Biochemist: The target is a helix-turn-helix domain-containing protein from Actinomycetes: MSEAADRNPRVRLTSSSETGRAALATTDAAYYIGLAPATLKKWRVTGDGPPYVKIGTRIVYLVEDLHAWLLAHRIK

The starting antibody Fv, numbered sequentially along each chain, is: VH: QVQLQHSGGGLEQPGGSLRISCAASGFTVSSSKMSWVRQAPGKGLQWVSTIIVSINMIHYADSVRGRFTVSRDTSKNMVYLQMNSLRVEDTALYYCVKNEFDDSFWGQGTLVTVSS VL: DIQMTQSPATLSVSPGETVTLSCRASQSVDDDVAWYRHKAGQAPMILVSGENTRASGAPARFSGSGYGTEFTLTITSLQSEDFAVYYCLQYDIPQPTFGQGTKVEVK

Predicted structure:
Amino acid sequence: MSEAADRNPRVRLTSSSETGRAALATTDAAYYIGLAPATLKKWRVTGDGPPYVKIGTRIVYLVEDLHAWLLAHRIK
Amino acid sequence: QVQLQHSGGGLEQPGGSLRISCAASGFTVSSSKMSWVRQAPGKGLQWVSTIIVSINMIHYADSVRGRFTVSRDTSKNMVYLQMNSLRVEDTALYYCVKNEFDDSFWGQGTLVTVSS
Amino acid sequence: DIQMTQSPATLSVSPGETVTLSCRASQSVDDDVAWYRHKAGQAPMILVSGENTRASGAPARFSGSGYGTEFTLTITSLQSEDFAVYYCLQYDIPQPTFGQGTKVEVK
């Protein structure tokens, strides 16, 4: 069985188990939007910054919300 | 249920290359944060790299940046570590790790030996 | 780069004792610290993380504490499986770092 030489077909299969799933802890969320983790932590205190979800003591950011927040802050 | 199966370890010369693999079952790699952690003989644990697969966000330890590359094949539910320009200090047991917020799941590890 | 320094390096104790292991970060990491037990011949096991969130499957005798730069893991009523090496890990930045480990051995 020969393996195809095609090394990089980018196939994204969307399923219900994937939708809304990507939740990031503060450190990963900050890196994802290009900011220091301390900035997100400060913004949670000041009421600024992207939306987040609190599960018990854990704070997570939904990737969809981070992306929407970035788009809302685009400057022309 | 979460299982991480290692393969691809072995012996290499300094300056050589090796790819190690981690096959996941019981969860989907595409929605996961996966890490490589190693332990050199007689030493402690050392983080090597992390990938958040869904957004292809990858980080490397300084000691391996530029030499090691993390990749994945979501159709096979696998994560890989391509190790180039190997050094004797890369000799270690390499663990594949699934990171969750409050938990982690570890494979059994695969031994990589770099010696002349 | 954030250094995590564990103490003591080795602790010799008897089963049933209560022990406290220490970890110090080179800069503030808030409560972004996790603790692992690594028994010889097995993969490491996460025990507690964050404010004091116990991992599923981690025994109730493990508890974590600390904020900023000073962190502790407390093991009450030490069991035979607890004679192992323990690591702290900071995850406050995208490049996590382990401490060098504390070996807990039978007296």

How does it sit?

Structural biologist: Heavy-chain CDR-H2 lies against target L24, D28, Y31, Y32 and V63, and CDR-H3 reaches R58 and V60. Light-chain CDR-L3 meets target T27 and Y31, while light-chain aspartates pair with K41. Every structure here, and every gain, loss or tie, is computed rather than measured.

Biochemist: Is the light-chain D92Y mutant a better binder than the start?

Structural biologist: Yes, it is predicted to be. This CDR-L3 position gives up a salt bridge to target K41, keeps its backbone hydrogen bond to T27, and now packs on helical P37. A ring against proline plausibly outweighs one of several bridges to the same lysine. It becomes the running best.

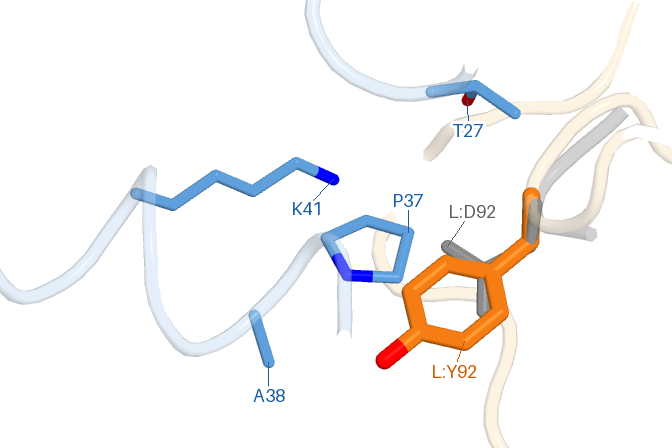
Light-chain D92Y near target T27, P37, A38 and K41, with the old side chain gray, the new one orange and target residues blue. Throughout, dashed lines are the polar contacts of just the one model drawn; some don't hold up in repeat predictions, and the text doesn't count them.

Biochemist: What does heavy-chain N56D do to engagement?

Structural biologist: Probably strengthens it, so it is carried forward. Neither residue at this CDR-H2 position holds a steady target contact. The pose shifts and light-chain Y92 gains a hydrogen bond to the backbone of target A38, so the benefit may be indirect.

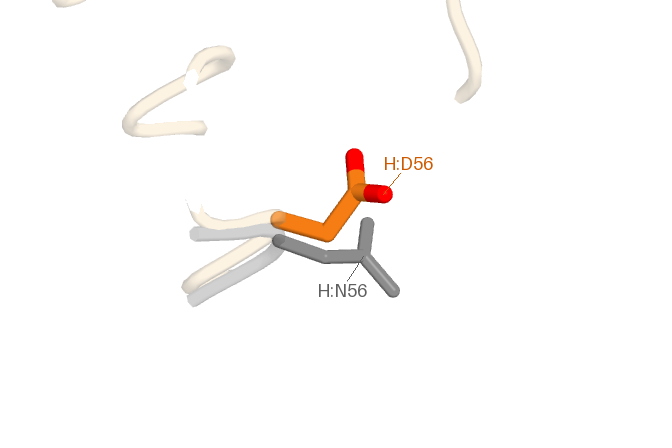
Heavy-chain N56D, with no target residue close enough to draw.

Biochemist: Rank heavy-chain S54R against the running best.

Structural biologist: The running best is predicted to bind far more strongly. The CDR-H2 serine only grazes target loop residues T19 and A22, and the mutant cannot be placed reliably. Arginine may be too bulky here.

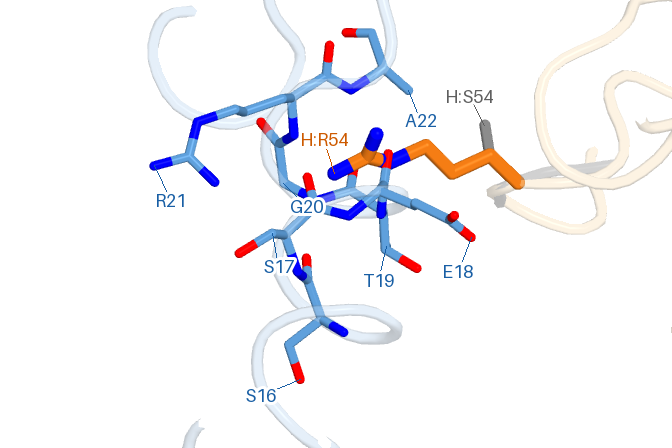
Heavy-chain S54R beside target S16 through A22.

Biochemist: What's the verdict on heavy-chain S54T?

Structural biologist: Unfavorable, with weaker predicted binding. Threonine packs on target A22 and heavy-chain M57 picks up D28, but the pose moves and light-chain Y92 loses its bond to A38. Even one extra methyl may displace the antibody.

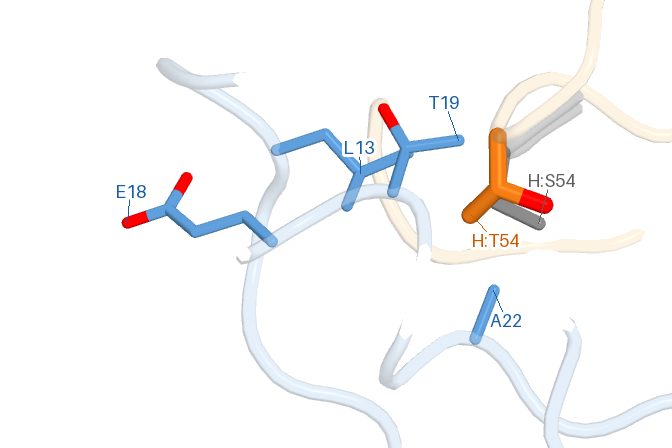
Heavy-chain S54T near target L13, E18, T19 and A22.

Biochemist: Does light-chain Y92F+I93D make a better binder?

Structural biologist: No, a far poorer one in the prediction, with no dependable pose. Phenylalanine lacks the hydroxyl that presumably bonds to target A38, and aspartate adds charge where isoleucine brushed T27. Either could be responsible.

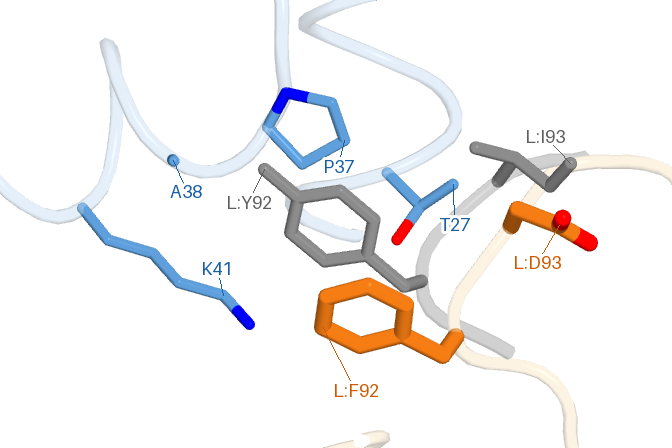
Light-chain Y92F+I93D near target T27, P37, A38 and K41.

Biochemist: What do you expect from heavy-chain S30K plus light-chain P94H?

Structural biologist: Probably much weaker engagement. The CDR-H1 lysine just reaches target E18, where serine had no steady partner. Histidine keeps proline's packing on target Y31 but not T27, and light-chain Y92 loses P37 and A38. Proline may hold CDR-L3 in shape, though the replacements aren't separated.

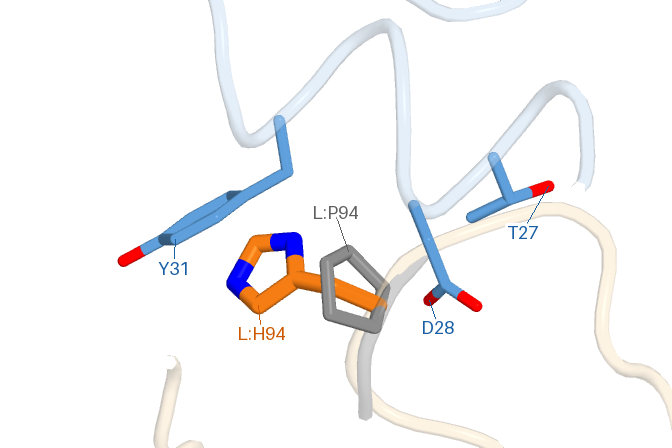
Light-chain P94H near target T27, D28 and Y31.

Biochemist: Which binds more strongly, heavy-chain I55V plus light-chain I93Y or the running best?

Structural biologist: The mutant is predicted to, and it becomes the running best. The shorter valine keeps target Y32 and V63 but leaves L24, while the new tyrosine skims Y31 instead of T27. Light-chain Y91 and Y92 lose their backbone bonds to T27, and Y92 instead bonds to Y31 and packs on A38. Heavy-chain M57 gains target D28 as H59 leaves Y31. CDR-L3 seems to settle more favorably, but neither replacement can take sole credit.

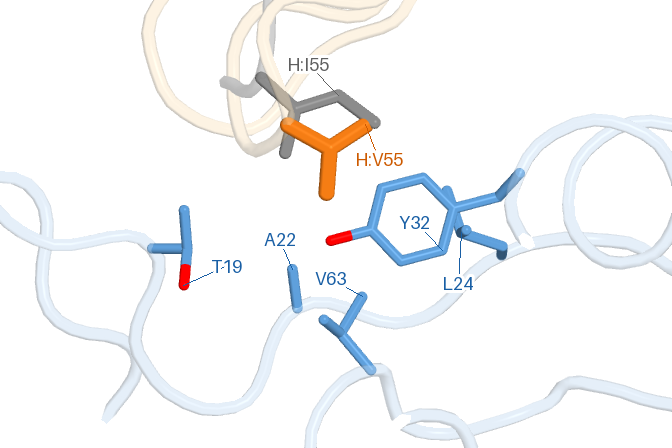
Heavy-chain I55V near target L24, Y32 and V63.

Biochemist: And the verdict on heavy-chain V53I+D102E?

Structural biologist: Neutral, with predicted binding about unchanged. Position 53 in CDR-H2 has no steady contact either way, and glutamate in CDR-H3 preserves aspartate's salt bridge to target R58. Neither is kept.

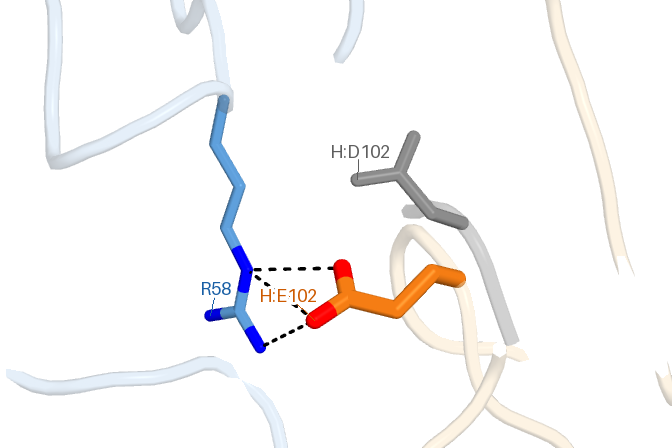
Heavy-chain D102E beside target R58.

Biochemist: Is heavy-chain D102E alone an improvement?

Structural biologist: No, it is predicted to be on par. The bridge to target R58, on a strand, persists, and added packing on E3 brings no evident benefit. Either acid's length seems to serve, so aspartate stays.

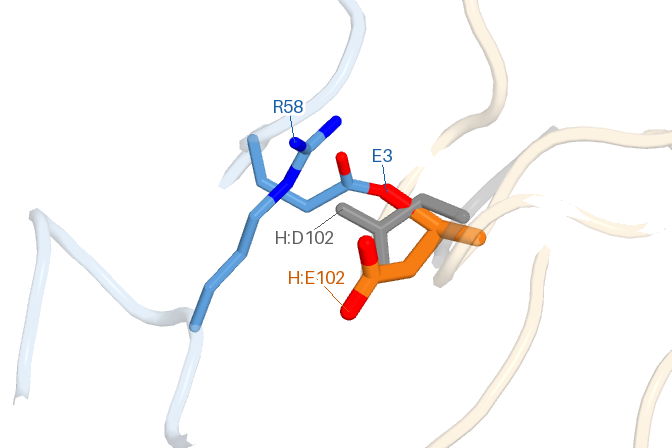
Heavy-chain D102E near target E3 and R58.

Biochemist: Predict the effect of heavy-chain S30A plus light-chain Y93L.

Structural biologist: Probably weaker engagement. Position 30 merely trades a glancing contact with target T14 for one with S15. Leucine brushes T27 instead of Y31, and CDR-L3 returns to its earlier T27 backbone bonds, losing the one to Y31. Heavy-chain V55 also leaves target V63. That reversal suggests light-chain Y93 matters, without isolating it.

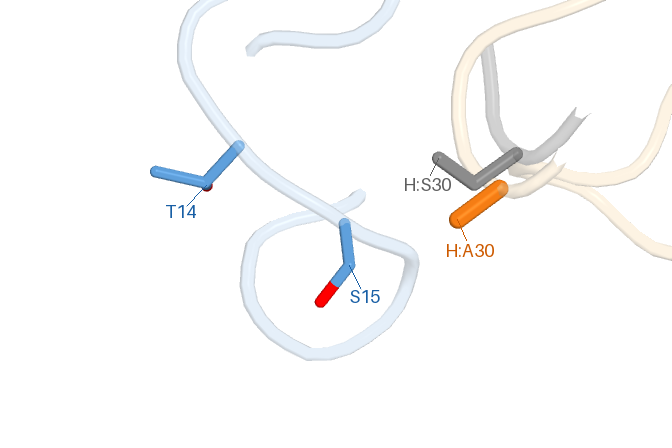
Heavy-chain S30A near target T14 and S15.

Biochemist: How does heavy-chain I52L plus light-chain Y93S rank?

Structural biologist: Below the running best in predicted binding. Leucine in CDR-H2 packs on target L24 and D28 as isoleucine did, serine gains a backbone hydrogen bond to Y31, and heavy-chain H59 regains Y31. These contacts don't explain the decline.

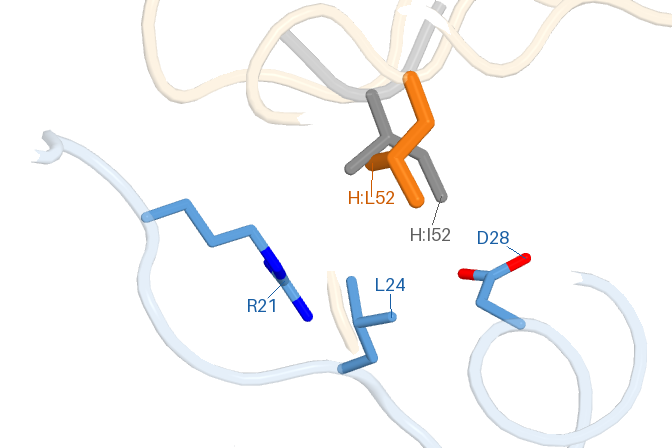
Heavy-chain I52L near target R21, L24 and D28.

Biochemist: Your verdict on heavy-chain S54A?

Structural biologist: Neutral in the prediction, so serine stays. Alanine still grazes target T19 and A22, dropping only a faint contact with R12. Alongside threonine and arginine, this suggests that small size matters more than the hydroxyl.

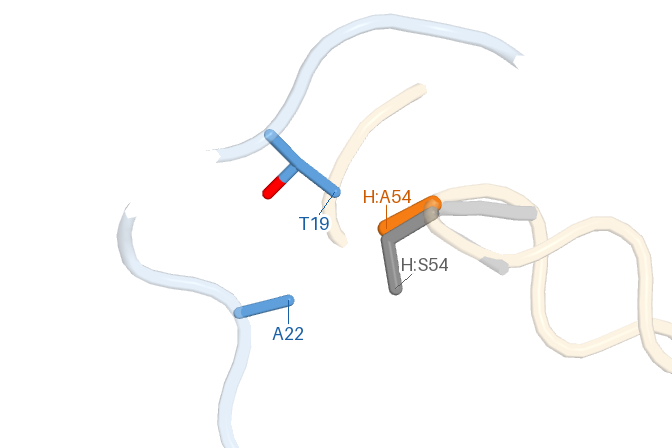
Heavy-chain S54A near target T19 and A22.

Biochemist: Would light-chain Y92K+P94L bind better?

Structural biologist: No, it is predicted to be far poorer, and no trustworthy pose emerges. It removes both the ring against target P37 and A38 and the proline against Y31. Lysine might also be repelled by target K41, but the blame can't be divided.

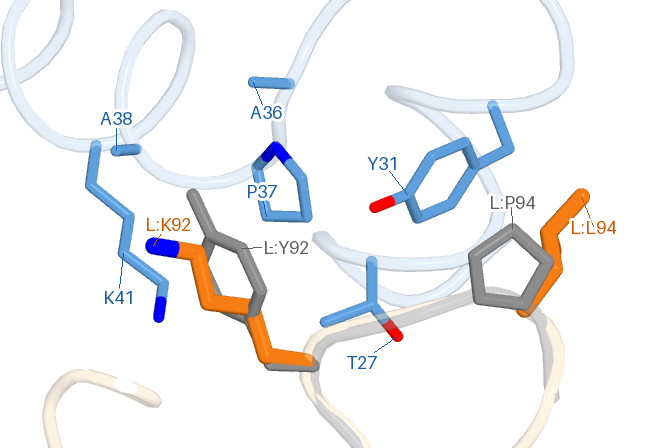
Light-chain Y92K+P94L near target Y31, P37, A38 and K41.

Biochemist: What does heavy-chain N99H mean for engagement?

Structural biologist: Probably no change. The pose shifts, but neither side chain at this CDR-H3 position steadily touches the target. Asparagine stays.

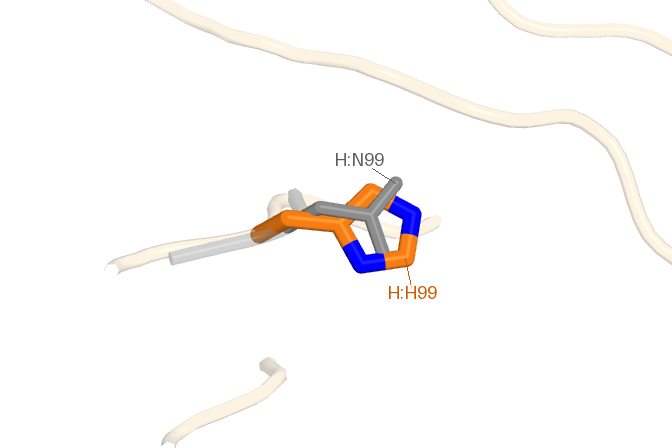
Heavy-chain N99H, with no target residue near enough to draw.

Biochemist: Where does heavy-chain I52V rank?

Structural biologist: About level in predicted binding, and it isn't kept. The smaller valine loosens the packing on target L24 and D28, while light-chain Y93 gains a backbone bond to Y31. The two effects may offset each other.

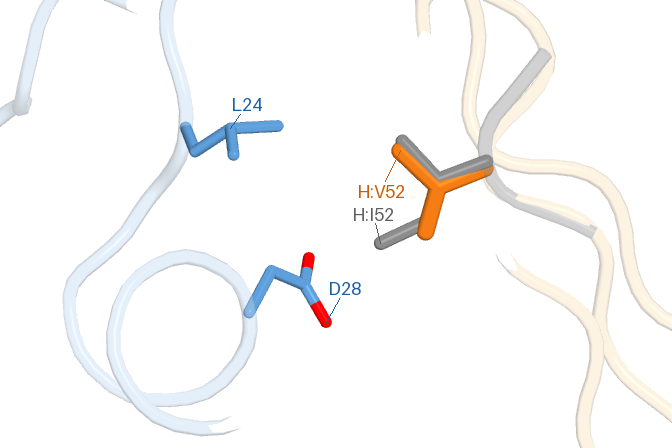
Heavy-chain I52V near target L24 and D28.

Biochemist: Which design is best overall?

Structural biologist: The one with heavy-chain I55V+N56D and light-chain D92Y+I93Y. It is predicted to bind far better than the start, with moderate confidence in the interface: VH: QVQLQHSGGGLEQPGGSLRISCAASGFTVSSSKMSWVRQAPGKGLQWVSTIIVSVDMIHYADSVRGRFTVSRDTSKNMVYLQMNSLRVEDTALYYCVKNEFDDSFWGQGTLVTVSS VL: DIQMTQSPATLSVSPGETVTLSCRASQSVDDDVAWYRHKAGQAPMILVSGENTRASGAPARFSGSGYGTEFTLTITSLQSEDFAVYYCLQYYYPQPTFGQGTKVEVK

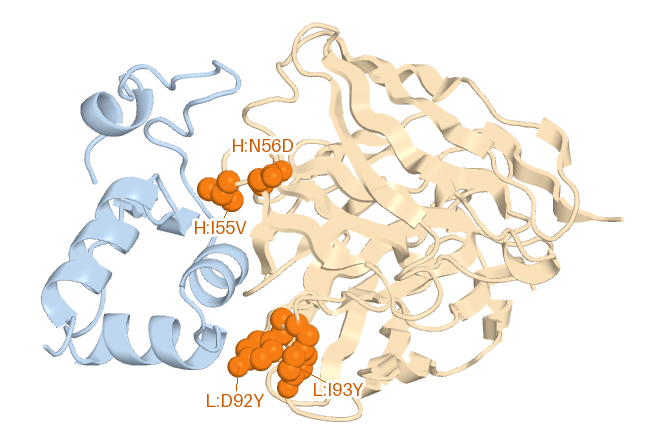
The final complex, target pale blue and binder pale orange, with side chains that differ from the start as orange spheres.

Biochemist: So what does this target want?

Structural biologist: The predictions favor light-chain tyrosine at 92 against target P37 and A38, with Y93 and P94 beside target Y31, although those two were only changed alongside other residues. Hydrophobic heavy-chain side chains fill out the interface: I52 on target L24 and D28, V55 on Y32 and V63, M57 on D28 and Y32, and F101 on R58 and V60.

The modelled charge pairs are heavy-chain K33 with target D28, either acid at heavy-chain 102 with R58, and light-chain D30, D31 and D32 with K41. Aspartate is also favored at heavy-chain 56, despite making no steady contact.

The predictions argue against anything larger than serine at heavy-chain 54, and against replacing light-chain Y92 or P94, since every paired mutant that did so fared far worse.